The target was a bacterial short-chain dehydrogenase, or possibly one domain of it, with this sequence: MAATFQPFLQPMRERRAGTLVGIASVAGIRGLPGHGAYCSSKAGVISYCESLRGECRPFGLKVVTISPGFIDTPLTRRNPYPMPFLMPPEAFADSALRAIDRGVSHRVIPWQMGLVAGLLNVLPNGLFDLAFQGRGRKPRRGE

The site ran along an exposed strand, with helices on either side and a loop nearby. The starting design was a 71-residue minibinder: QDYDVLRDHDYYFIFFKPGTVIIIADDLLPRTDNPRDGVPGPIFDPDDGRRYLVYIYKDKNGNVRVLIVPQ

In that design, the binder's third strand paired with the target strand from T19 to I23. Binder strands 1 and 2 faced target F5, F8, V45 and Y48, strands 4 and 5 covered the helix from P89 to L97, and a long loop reached K42 and L75. All structures and binding effects here were predicted by computer, not measured. Each design was compared with the best so far, the baseline, and every edit was on the binder.

The first design, V39L, ranked far worse. The valine in strand 4 had grazed target I23, while leucine grazed I71 instead. Contacts were reshuffled elsewhere, with binder P30 leaving target L75, so the larger side chain may have disturbed the fit.

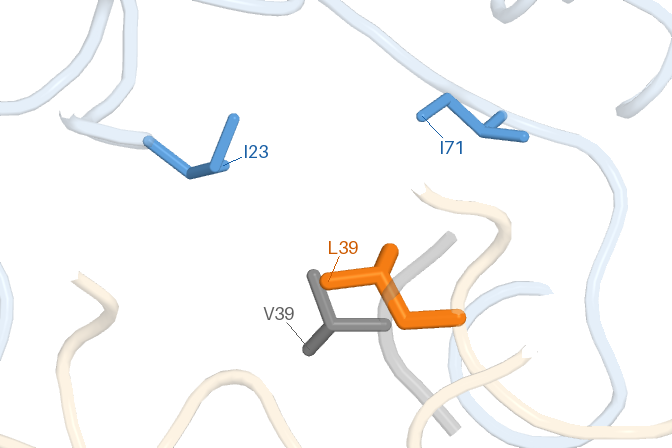
V39L beside target I23 and I71, with the old side chain gray, the new one orange and target residues blue. Each close-up shows one of several predicted models, with close polar atoms joined by dashes; the description keeps to bonds found in a majority of the models.

With T20N, predicted binding was much weaker, and no reliable binding mode emerged. The threonine had hardly touched target T19, but it sat in the pairing strand. Asparagine favors strands less than threonine does, which may have undermined the pairing.

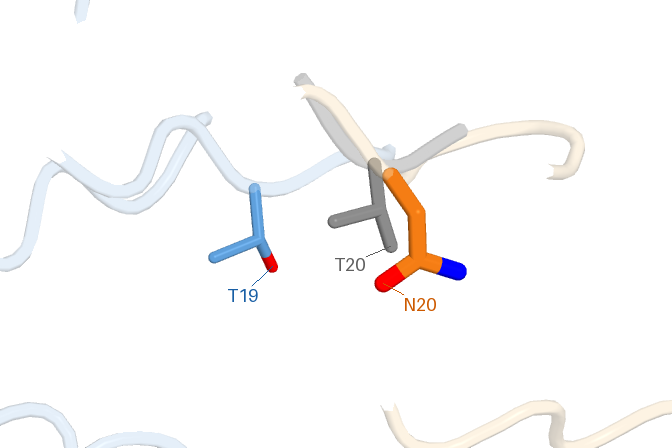
T20N near target T19, overlaid on the baseline pose.

D27P and L53V together also ranked far worse, leaving the binder's placement uncertain. In the loop, D27 had hydrogen-bonded to target S41 and formed a salt bridge with K42, and proline can do neither. L53 had rested on target P89 and A93, so either edit could have contributed.

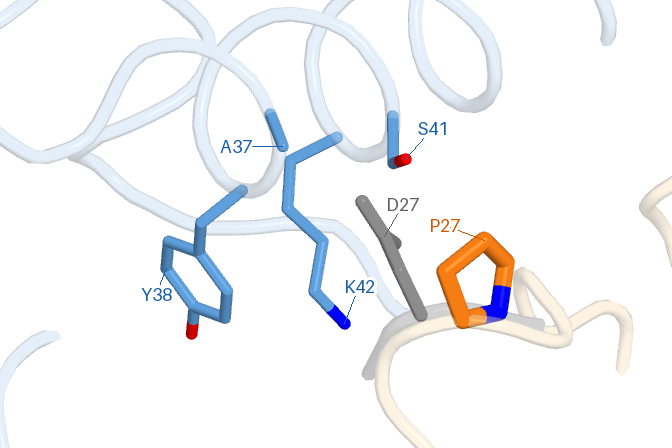
D27P with target A37, Y38, S41 and K42.

Computed binding went down sharply with P40Y, which gave no dependable pose. The proline in strand 4 had nestled against target I71 and F92, where a tyrosine ring was probably too large.

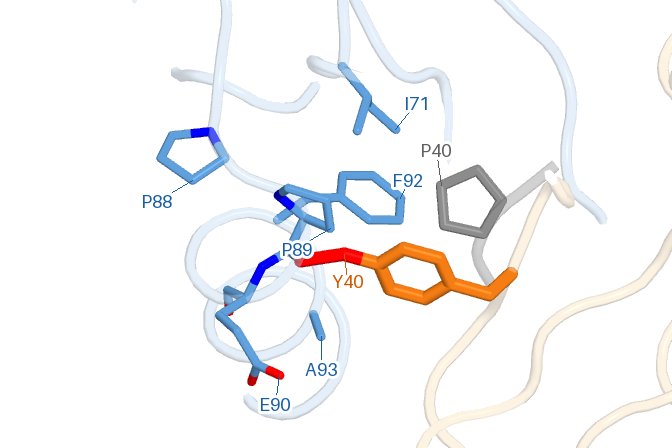
P40Y with target I71, P89, F92 and A93.

P42M was predicted to bind much more weakly, again without a clear pose. P42 had lain against target A93, A96 and L97. Methionine is also nonpolar, so the trouble may have been its length or the loss of proline's rigidity.

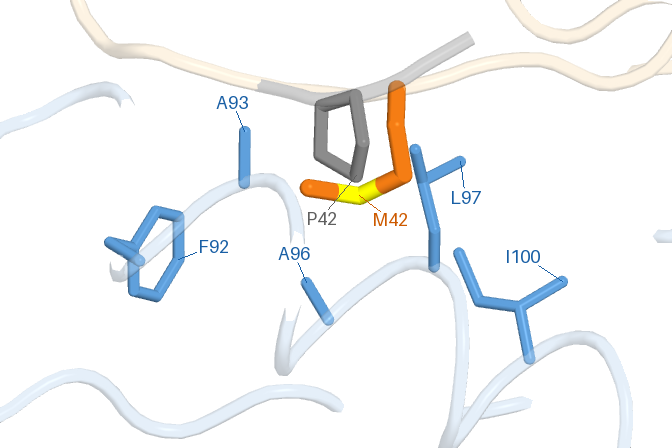
P42M facing target A93, A96 and L97.

L53V on its own ranked worse. Leucine had reached target P89 and A93 from strand 5, whereas the shorter valine only brushed A93, and binder Y55 lost P89 too. The drop was smaller than with D27P included, suggesting that the proline had done harm of its own.

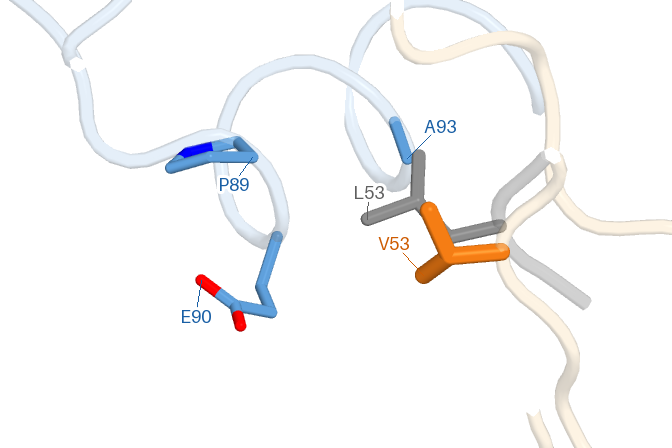
L53V near target P89, E90 and A93.

Predicted binding was reduced by F15M with A25E. Methionine kept the phenylalanine's contact with target F8. Where alanine had made little contact, glutamate gained a hydrogen bond to target S41, a salt bridge to K42 and packing on V45. However, binder D27 lost its own bond to S41, so the acids may have competed, though F15M could also have been responsible.

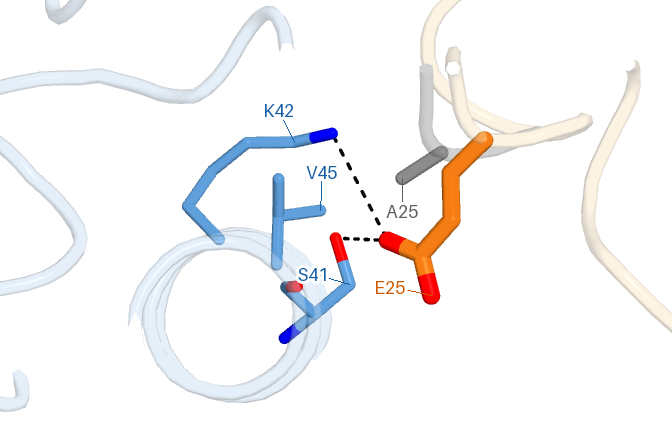
A25E with target S41, K42 and V45.

A25R ranked far worse and could not be placed with confidence. It put a long, positive side chain where alanine had sat close to target S41, K42 and V45. Crowding and repulsion from K42 were both plausible causes.

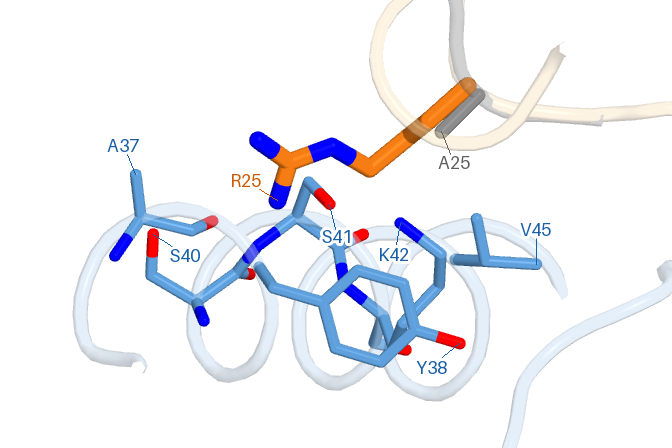
A25R near target S41, K42 and V45, overlaid on the baseline pose.

For P40N with F44Y, computed binding fell steeply and the pose was unresolved. F44 had only skimmed target L97, while P40 had packed against I71 and F92. Alongside P40Y, this hinted that position 40 needed something compact and nonpolar, although the edits were not separated.

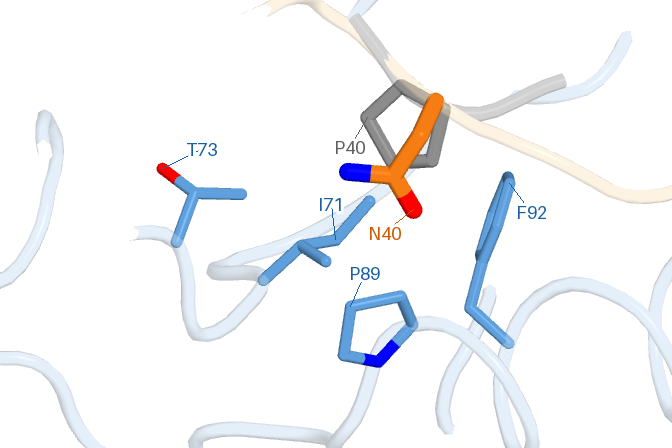
P40N near target I71 and F92, overlaid on the baseline pose.

D8Y was predicted to bind far more weakly. The aspartate in strand 1 had touched target F5. Tyrosine instead lay against E90, A93, D94 and L97 and hydrogen-bonded to D94, but the whole binder had changed pose, so these contacts were not additions to the original interface.

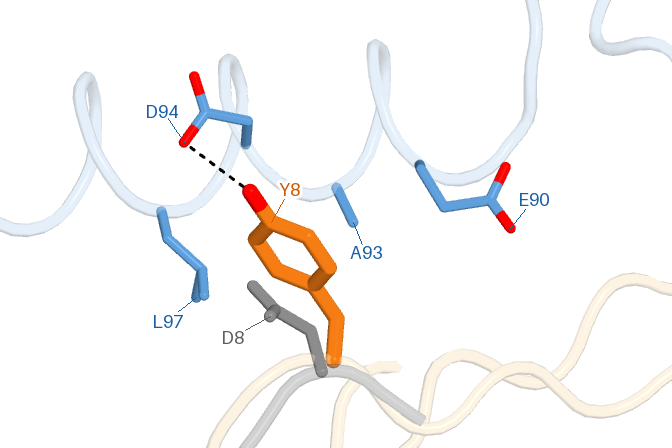
D8Y with target E90, A93, D94 and L97, and the old binder overlaid on the new pose.

With N34D, predicted binding was stronger, and this design became the baseline. Both asparagine and aspartate made only glancing contact with target P74 from the loop, so the local contacts did not explain the gain. Elsewhere, binder I23 picked up target Y48, L28 picked up target I23 and P40 picked up P89, while P42 lost A93 and L97 and P18 lost its backbone bond to R15. The loop may have settled differently.

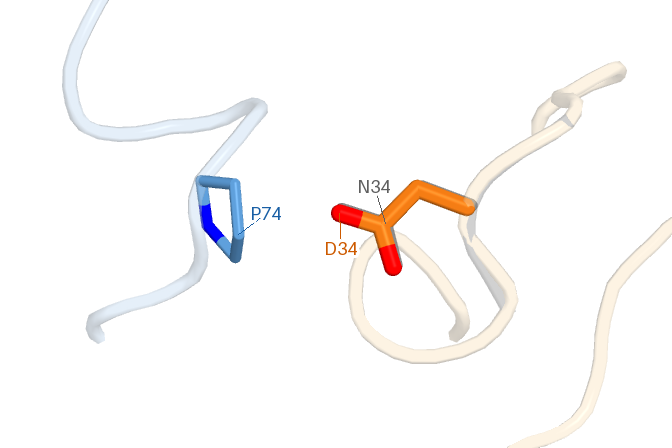
N34D beside target P74.

F13W with R36S ranked worse than that baseline. F13 had packed on target F5 and Y48; tryptophan kept these, added M1, L9, L20 and L52, and hydrogen-bonded to Y48. Serine, like arginine, lay only loosely by target T73 and P74. Binder I43 lost a backbone bond to target A93, so the bigger ring may have shifted the sheet, but the effect of R36S was not isolated.

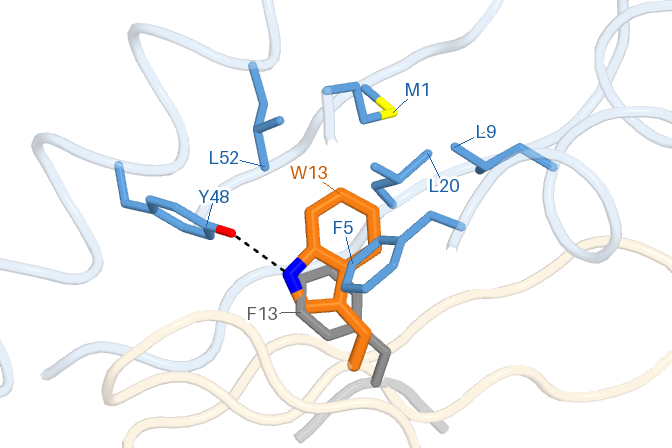
F13W among target M1, F5, L9, L20, Y48 and L52.

L6I with G38E made predicted binding much weaker. Leucine had covered target F5 and F8, and isoleucine kept only F8. Glutamate at 38 made little contact, while binder P30 and D37 came away from target L75, breaking D37's hydrogen bond to its backbone. The loop may have needed glycine's flexibility, though L6I could have shared the blame.

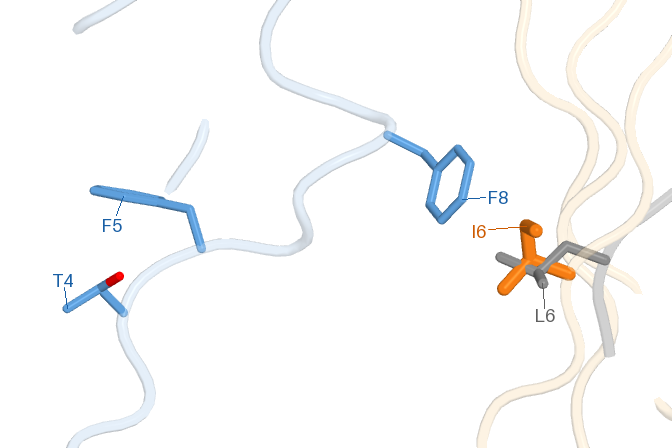
L6I with target T4, F5 and F8.

Predicted binding was improved by I22Y with Y55F, and both were carried forward alongside N34D. In the pairing strand, tyrosine packed on target V21 and I23, which isoleucine had scarcely reached. Phenylalanine at 55 kept the contact with target P89. Binder P42 regained A93 and L97 as I43 lost A93, and F13 moved from F5 to F8. Better coverage of the nonpolar target strand was a likely reason, but neither edit was tested alone.

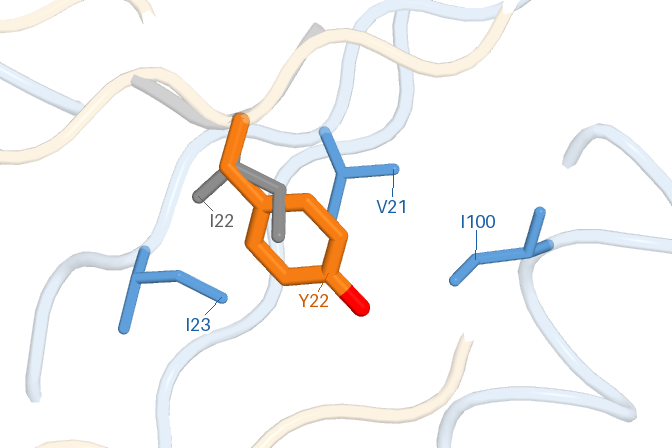
I22Y with target V21, I23 and I100.

P30I ranked far worse, with no trustworthy pose. The proline had rested on target L75. Isoleucine could supply nonpolar surface too, so proline's shape or its restraint on the loop was probably what mattered.

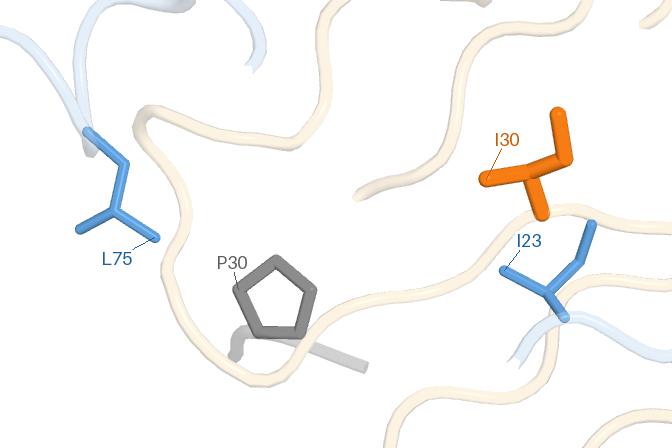
P30I near target I23 and L75, overlaid on the baseline pose.

Computed binding dropped heavily for Y22I with D27S. Restoring isoleucine gave up the packing on target V21 and I23, and serine lost the aspartate's hydrogen bond to S41 and salt bridge to K42. This fitted a role for both Y22 and D27 without showing which counted more.

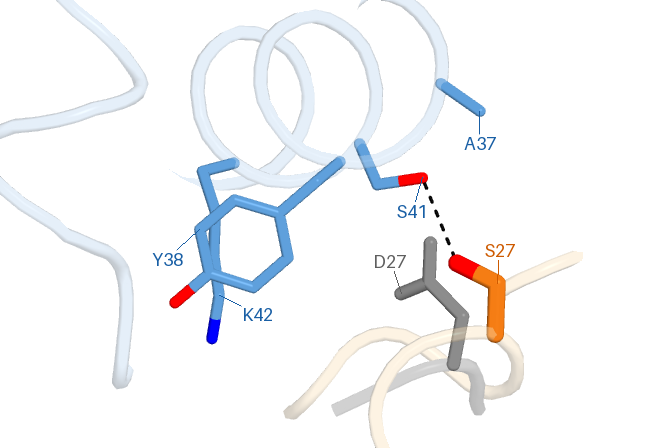
D27S with target A37, Y38, S41 and K42.

F15S with L53F was predicted to bind much more weakly. Serine still touched target F8 but offered far less nonpolar surface than a ring. L53 had packed on target E90 in this baseline, and phenylalanine moved to A93. Binder Y11, I23 and L28 also lost packing, suggesting a wider disturbance from one edit or both.

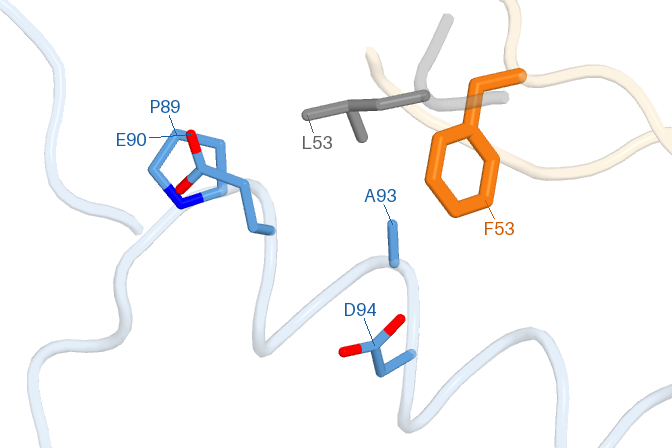
L53F with target P89, E90, A93 and D94.

L6W with T20L ranked far worse. Tryptophan packed on target F8 as leucine had, and position 20 stayed only lightly in touch with target T19 and V21. Binder F13 lost F8, perhaps displaced by the tryptophan, but the contacts explained little of so large a drop.

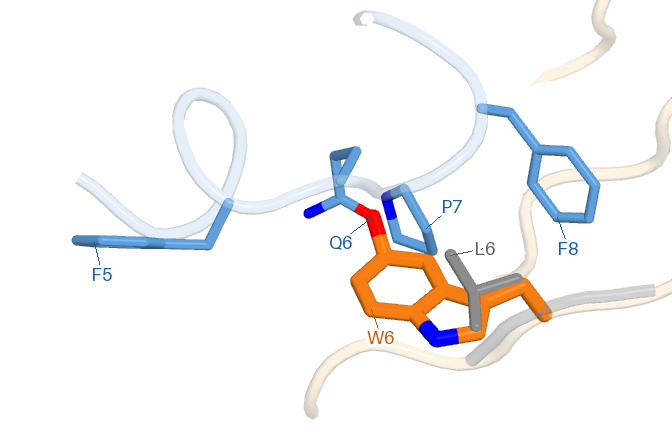
L6W with target F5, Q6, P7 and F8.

The best design overall carried I22Y, N34D and Y55F. It ranked far better than the start and had a confidently predicted interface: QDYDVLRDHDYYFIFFKPGTVYIIADDLLPRTDDPRDGVPGPIFDPDDGRRYLVFIYKDKNGNVRVLIVPQ

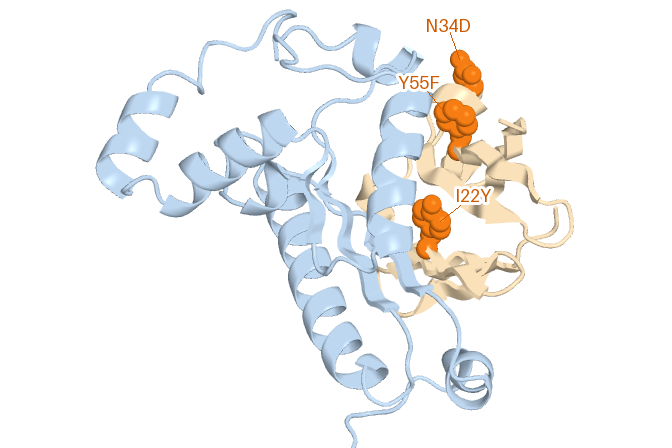
The final complex, with the target pale blue, the binder pale orange and side chains changed from the start as orange spheres.

Overall, the predictions favored a binder whose G19, V21 and I23 paired backbone to backbone with target T19, V21 and I23, with threonine kept at 20 and an aromatic at 22 covering the target strand. On one side, nonpolar L6, Y11, F13 and F15 covered target F8, V45 and Y48. On the other, compact prolines at 40 and 42 fitted against target I71, F92 and the A93 to L97 surface, backed by L53, F55 and a salt bridge from R51 to target D94. In the loop, the predictions favored an acid at 27 for target S41 and K42, P30 and D37 against L75, and aspartate at 34.

They disfavored larger side chains at 25, 39, 40 and 42, especially a positive one near target K42, as well as replacing P30, shortening L53 or putting tyrosine at 8. Extra contacts were no guarantee of stronger predicted binding when they came with a changed pose or losses elsewhere.